# Reshaping a nanobody's loops against a CBS domain protein

The starting design is a 119-residue nanobody, modelled with all three of its CDR loops against a CBS domain-containing protein from Nitrospirales. The target chain may be just one domain of that protein.

The target sequence: MATRVVTIEMDDSLEVVRDIFKKVRFHHLLVVDNQKLVGIISDRDMLKAVSTFVGTMSETTRDRATLNKRAHQIMSHHPVTVCSSCSLQEAAQLMLARGVSCLPVTTKNGEVLGIVTWKDVLRAVLDFDGFTDVS

The starting nanobody: EVQLVESGGGLVQPGGSLRLSCAASGFIFIIYYMSWVRQAPGKGLEWVSYIGNSDARINYADSVKGRFTISRDNSKNTLYLQMNSLRAEDTASYYCARADGVNLEPDVWGQGTLVTVSS

Predicted complex (target, then binder):
């Protein structure tokens, strides 16, 4: 389980979201309000919300204004989460059952603790069954 | 290498103003929350203010609310603290600190810049 996770605030603009995604290799951002998880945004969600003309010769003021949308306006509400006591197997099964590629880890009060991804699941499978030497 | 470098401190009269800057390097600035923490001579650390990835989240300690303004410029990787209506009790070393949005605990600190408010 990864304990460091990038979060953004509900009122952060889509321009901030885009600028973060340009600089990082992960595809999801957790949206918080007072450190409590309220949603999730994928890079695909961001791309759907931004005009395809932004940064092109055909860009208008209205196209550019799509970057002024706020995180809460495009986020997925009520994301599927797990608690810190959840096993990696349980997390993997939930990912499959719900069709999601990552699970925020939260306290019972919704405070963000971390994130579990398919990469974490794969790493654990390779290490646990002796597929790789863990040193 | 990860660095935070504060500047802008100095001697100022009560009621005066100063603007502190913190230049960040060696990390992706926009993904971190940033904060100011101060330490008066012979005293412990006192949290002053923090700012999220943008000005969408800003908080101040009650002792500075209304007088200090935190801001950041993500294009310049720089954090600012505008201090107005300075008082003698604001005399301290001011530290720039990097935190994440999960627990707000600072993980990287600058060396500090001294602000002295004296007649």

Numbering runs sequentially along each chain and follows no antibody scheme. In CDR1, Ile28 rests on the target's Lys23, Ile30 on its Ile20, and Ile31 on its Val6 and Ile20, so the loop covers part of a helix. Nearby, the binder's Tyr33 hydrogen-bonds to Glu9 on a target strand.

CDR2 faces an acidic stretch. Its Ser54 hydrogen-bonds to the target's Asp12, and its Ala56 lies against Asp11 and Asp12. The binder's Arg57 also reaches the target's Glu9, Asp33 and Asn34. From CDR3, Val102 leans on the target's Val5 and Val112 and makes a backbone hydrogen bond to its Gln35, which the binder's Leu104 also touches.

All the structures here, and every effect on binding, come from computation and not from experiment. At each step a script makes one or two substitutions in the parent, meaning the best design so far.

## Where CDR1 and CDR2 meet the target

What happens when CDR1 takes Y32D and Y33W together? Predicted affinity decreases sharply. In the parent, the binder's Tyr32 only grazes the target's Arg4, while Tyr33 bonds to Glu9. The variant cannot be placed with confidence, so its contacts are unknown. Tryptophan is bulkier and lacks tyrosine's hydroxyl, and aspartate adds negative charge near an acidic site. Either could be responsible.

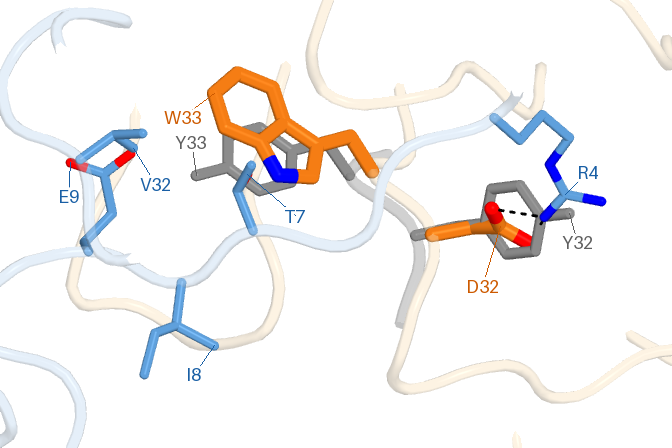
Y32D and Y33W near the target's Arg4, Thr7 and Glu9, with old side chains in gray, new ones in orange and target residues in blue. Throughout, dashed lines are the polar contacts of just the one model drawn; a bond that most other predictions lack is treated as absent in the text.

How does R57V fare in CDR2? It is predicted to be strongly deleterious. The binder's Arg57 lies along the target's Glu9, forms salt bridges with Glu9 and Asp33, and hydrogen-bonds to Asn34. With valine, no reliable pose emerges. A short, uncharged side chain probably cannot reach or complement this acidic patch.

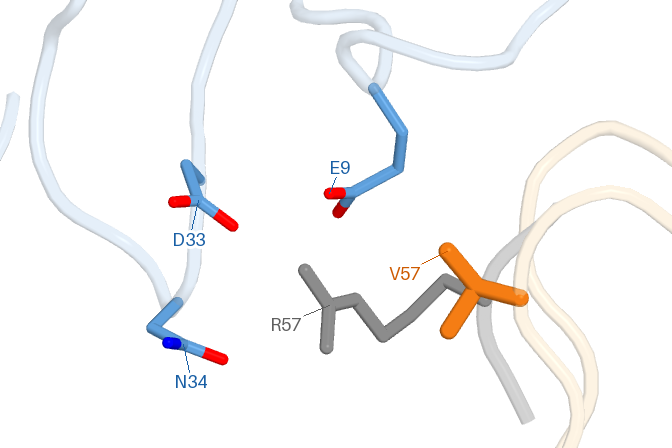
R57V beside the target's Glu9, Asp33 and Asn34.

What do I30S and I31L do in CDR1? By the model, this variant is far less likely to bind. Both isoleucines sit on the target's Ile20, with Ile31 also covering Val6, and the variant has no dependable placement. Serine gives up hydrophobic surface and leucine changes the branching, so a poorer fit to these nonpolar residues is plausible, though the two effects cannot be separated.

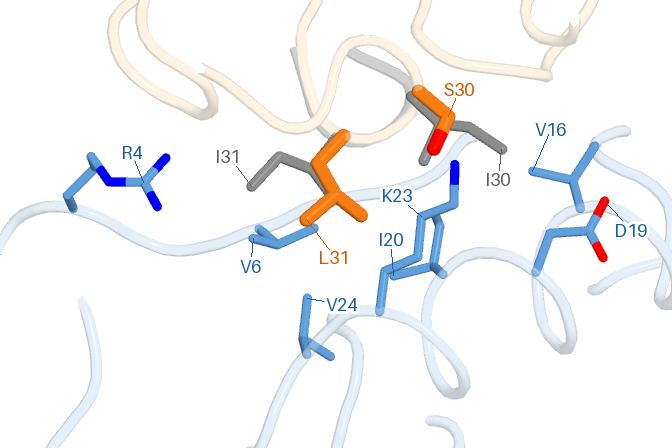
I30S and I31L, superimposed on the parent's pose, near the target's Val6, Ile20 and Lys23.

What about N53F in CDR2 with D100N in CDR3? The pair underperforms badly in silico. The binder's Asn53 brushes the target's Thr7, Ile8, Asp12 and Val16, and its Asp100 lightly touches Arg4. The model finds no convincing pose for the variant. A phenyl ring may crowd the space around position 53, although the charge lost at position 100 could also matter.

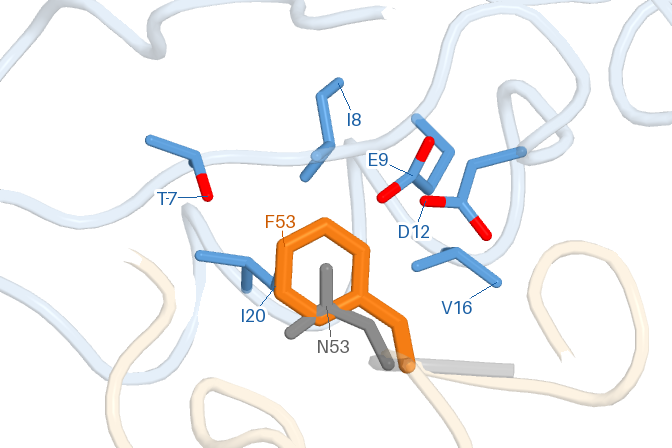
N53F, superimposed on the parent's pose, among the target's Thr7, Ile8, Asp12 and Val16.

How does CDR1 respond to I28L with Y33W? The combination is predicted to diminish binding greatly. It alters the residues facing the target's Lys23 and Glu9, and leaves the pose uncertain. Both variants carrying Trp33 have fared poorly, which casts suspicion on the large indole, but neither tests it alone.

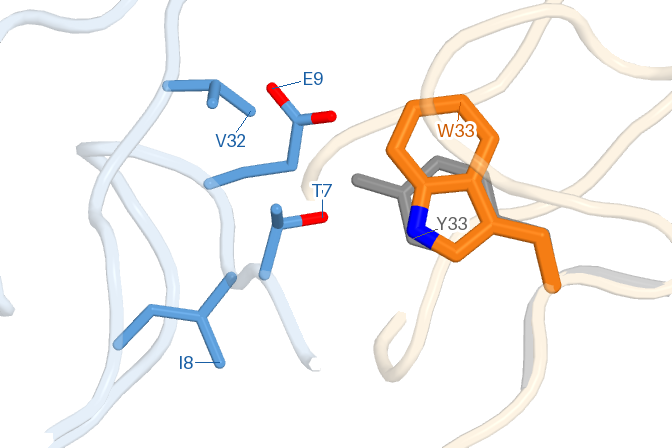
Y33W, superimposed on the parent's pose, near the target's Thr7, Ile8, Glu9 and Val32.

And if the same positions take I28V and Y33R? This variant outperforms the parent in silico and replaces it. Val28 keeps the contact with the target's Lys23. Where tyrosine offered a hydrogen bond to Glu9, Arg33 makes a salt bridge, and it also hydrogen-bonds to the side chain and backbone of the target's Thr7. Elsewhere, the binder's Val102 loses its backbone bond to Gln35.

Arginine's positive charge and multiple hydrogen-bond donors suit a strand that presents a carboxylate, a hydroxyl and exposed backbone. It is the likelier source of the gain, though this step alone cannot exclude a contribution from Val28.

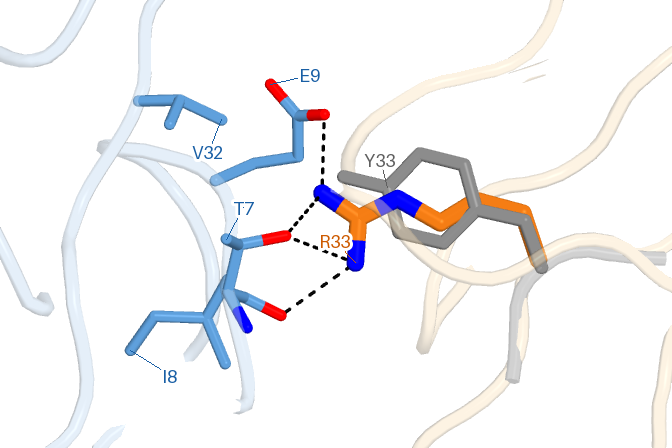
Y33R facing the target's Thr7, Ile8, Glu9 and Val32.

## CDR3 and the neighbouring loops

What follows from V102A and L104P in CDR3? Predicted affinity decreases. In the new parent, Val102 nestles against the target's Val112 and Leu113, and Leu104 lies on Gln35. Ala102 only skims Val5 and Val112, while Pro104 hardly reaches Gln35. Both replacements have less reach, so lost packing is a reasonable explanation, and proline may also constrain the loop.

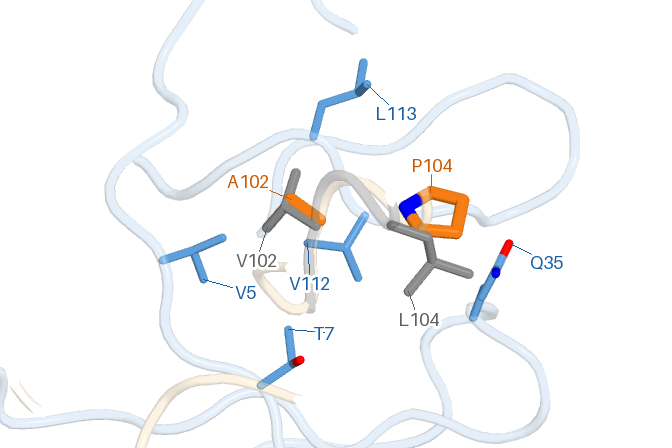
V102A and L104P near the target's Gln35, Val112 and Leu113.

What is the effect of I30L in CDR1? The substitution is predicted to be deleterious. Leucine touches the target's Asp19 and Ile20, just as isoleucine does in this parent, so the contacts do not explain the loss. Isoleucine's branching close to the backbone may simply fit the helix surface or the loop better.

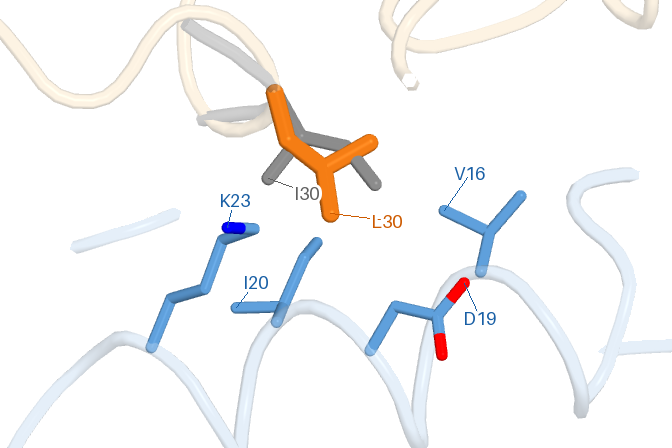
I30L against the target's Val16, Asp19, Ile20 and Lys23.

How do R33Y in CDR1 and N53P in CDR2 work together? They make the nanobody much less likely to bind, by the model. Arg33's bonds to the target's Thr7 and Glu9 are at stake, along with Asn53's light contacts nearby, and the variant finds no trustworthy pose. Removing the positive charge and restricting the CDR2 backbone could each contribute.

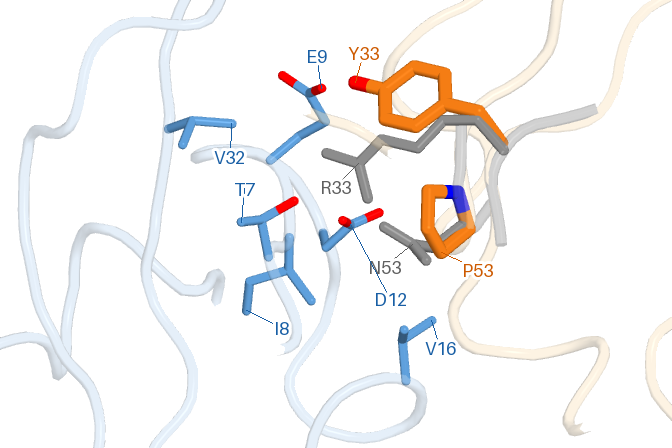
R33Y and N53P, superimposed on the parent's pose, near the target's Thr7, Glu9 and Asp12.

Does D100H in CDR3 make a difference? It underperforms the parent in silico. Neither the aspartate nor the histidine holds a steady contact with the target, so the interface offers no direct explanation. An effect on the loop's shape is possible.

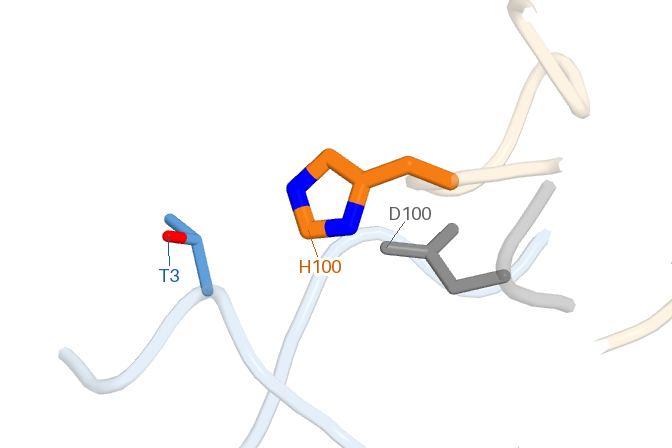
D100H shown with the target's Thr3.

What comes of N53L with S54K in CDR2? Predicted affinity decreases steeply. In the parent, Asn53 sits loosely among target residues including Thr7, Glu9 and Val16, and Ser54 hydrogen-bonds to Asp12. The variant has no well-defined pose. Lysine might seem a natural partner for aspartate, but a long side chain may not fit where serine does. Leucine at position 53 could equally be the cause.

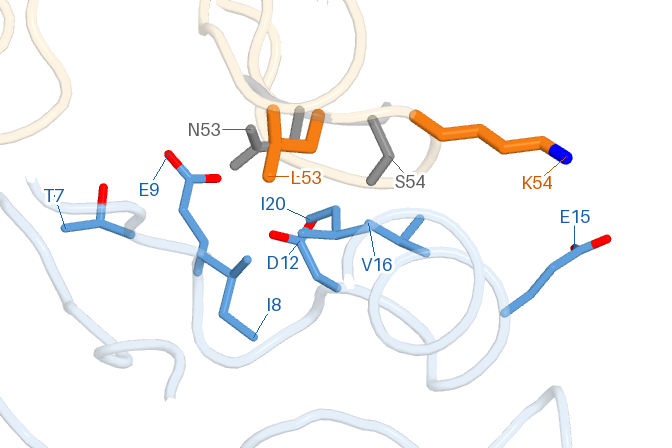
N53L and S54K near the target's Glu9, Asp12, Glu15 and Val16.

## Around the target's Asn34 and Gln35

Where do R57K in CDR2 and E105R in CDR3 lead? Together they are predicted to boost binding, and both enter the parent. Like arginine, Lys57 lies along the target's Glu9. It lacks the salt bridges to Glu9 and Asp33, and its hydrogen bond to Asn34 appears in only some models of the designs that carry it. Position 105 makes no lasting target contact as either glutamate or arginine.

These contacts do not account for the gain. The added positive charge may favor an acidic site from a distance, but neither substitution is isolated. Set beside the valine result, this suggests that length and charge at position 57 matter more than a particular salt bridge.

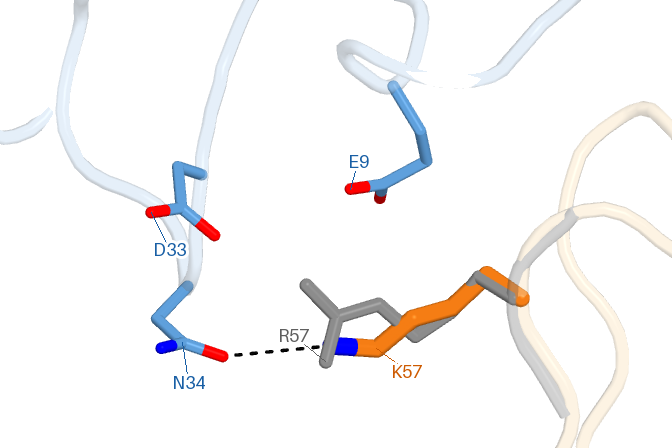
R57K beside the target's Glu9, Asp33 and Asn34.

What does L104Y do in CDR3? It is predicted to be beneficial and is carried forward. Leucine and tyrosine both rest on the target's Gln35, so the partner is unchanged. A flat aromatic ring may cover the glutamine side chain more fully, which would also fit the weaker contact seen with proline.

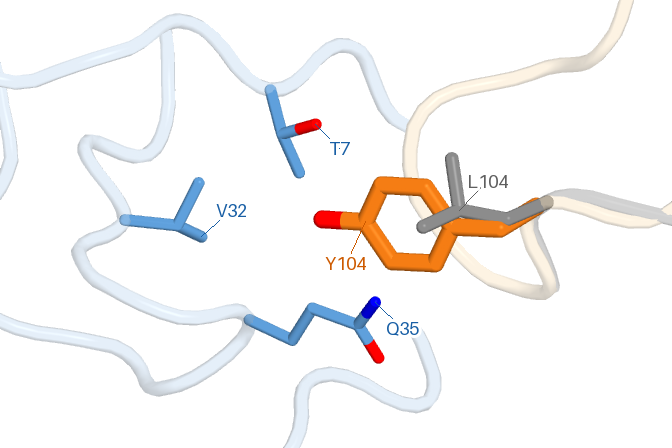
L104Y near the target's Thr7, Val32 and Gln35.

## Along the target's strand and helix

What happens with R33Y alone in CDR1? It is predicted to diminish binding substantially. Tyr33 lies against the target's Glu9 and hydrogen-bonds to it, but the salt bridge and the bonds to Thr7 disappear. In CDR3, Gly101 loses its backbone hydrogen bond to the target's Thr7, and Val102 leaves Leu113.

Other contacts appear without making up the difference: the binder's Tyr32 meets Arg4, Lys57 bonds to Asn34, and the Val102 backbone bonds to Gln35. This step isolates the value of Arg33, which seems both to grip the strand and to help seat CDR3.

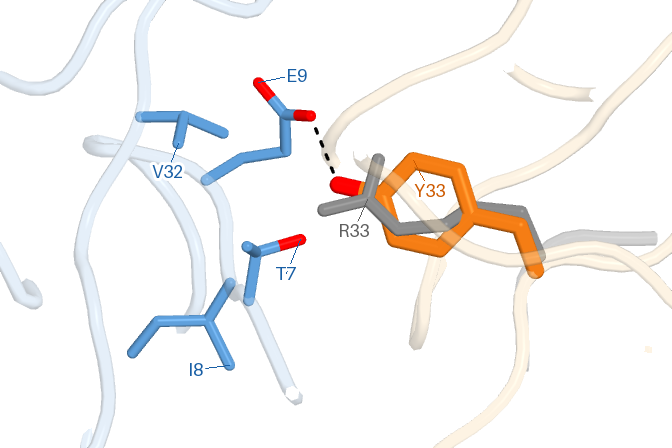
R33Y facing the target's Thr7, Ile8, Glu9 and Val32.

How about V28Y in CDR1 with A56N in CDR2? The variant underperforms by a wide margin in silico. Tyr28 keeps valine's contact with the target's Lys23, adds a hydrogen bond to its backbone and reaches Val24. Asn56 retains alanine's contact with Asp11 but loses Asp12. Position 56 may need a small side chain, though the contacts leave the size of the drop unexplained and either substitution could contribute.

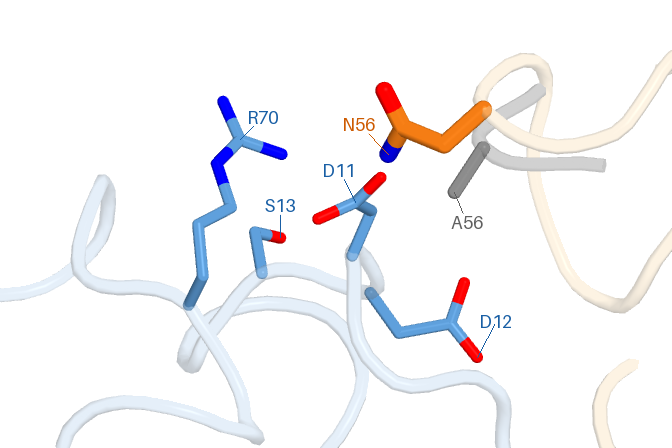
A56N near the target's Asp11, Asp12, Ser13 and Arg70.

What results when CDR2 takes N53P and K57R? The pair is predicted to be highly deleterious, and the nanobody shifts to a different pose. Position 53 leaves the area around the target's Thr7 and Asp12 to rest on Ala124. Position 57 leaves Glu9, with arginine now lying against Asp127, bonding to its backbone and forming a salt bridge with Asp129. Earlier parents held the original site with Arg57, so proline is the stronger suspect.

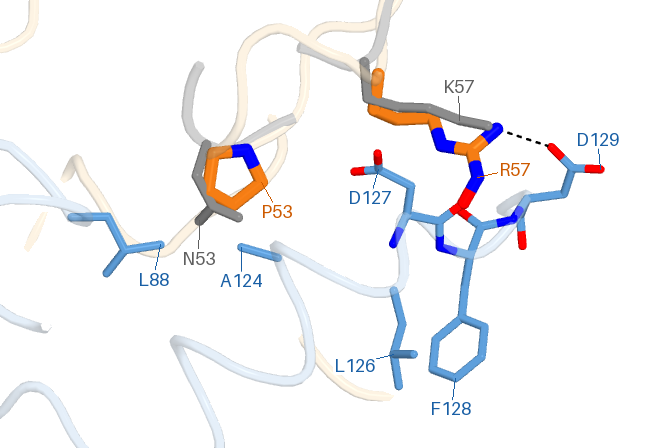
N53P and K57R, with parent and variant superimposed, near the target's Ala124, Asp127 and Asp129.

What do R33Y in CDR1 and Y104K in CDR3 do together? Predicted affinity decreases greatly. Tyr33 keeps only a hydrogen bond to the target's Glu9, and again the binder's Gly101 loses Thr7 and its Val102 loses Leu113. Lys104 scarcely touches Gln35, where tyrosine sat firmly. Because R33Y causes a large drop alone, the lysine's share is unclear.

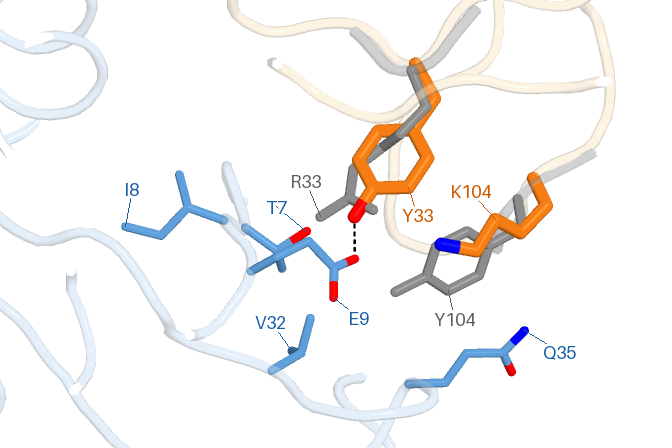
R33Y and Y104K near the target's Thr7, Glu9 and Gln35.

## The whole interface

The best design overall carries I28V, Y33R, R57K, L104Y and E105R. It far outperforms the starting nanobody in silico, and its predicted interface is confident.

Its sequence: EVQLVESGGGLVQPGGSLRLSCAASGFVFIIYRMSWVRQAPGKGLEWVSYIGNSDAKINYADSVKGRFTISRDNSKNTLYLQMNSLRAEDTASYYCARADGVNYRPDVWGQGTLVTVSS

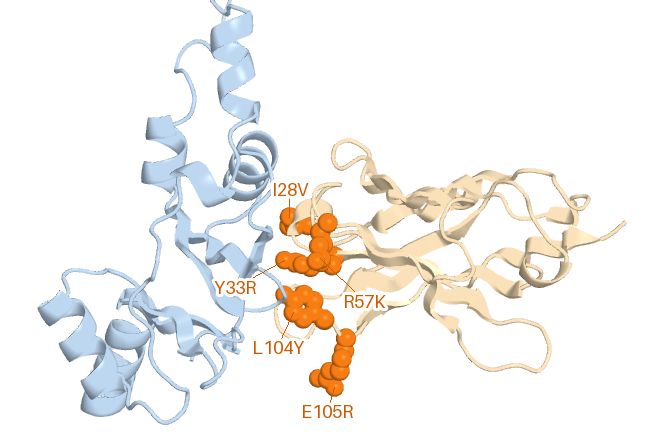
The whole final complex, with the target in pale blue, the binder in pale orange and the side chains that differ from the start as orange spheres.

## What this target wants

Most clearly, the predictions favor arginine at binder position 33, engaging the target's Thr7 and Glu9 while the binder's Gly101 backbone also bonds to Thr7. They favor a long, positive side chain at position 57, lying along Glu9. The rest of the CDR2 contact stays compact, with Asn53, Ser54 and Ala56 close to the target's Asp12.

Around this polar centre, the preferred contacts come from branched or aromatic side chains. The binder's Val28 meets Lys23, while its Ile30 and Ile31 cover the target's Val6, Val16 and Ile20. In CDR3, Val102 meets the target's Val112 and Leu113, and Tyr104 covers Gln35. The binder's Arg105 is retained, but its own contribution is unknown.

Single substitutions argue against tyrosine at binder position 33, valine at 57, leucine at 30 and histidine at 100. Paired substitutions give less certain warnings against tryptophan at 33, proline or large hydrophobic residues at 53, longer side chains at 54 and 56, and smaller ones at 102 and 104. Throughout, the predictions favor keeping the hold on the target's Thr7 and Glu9 over gaining contacts at the edges.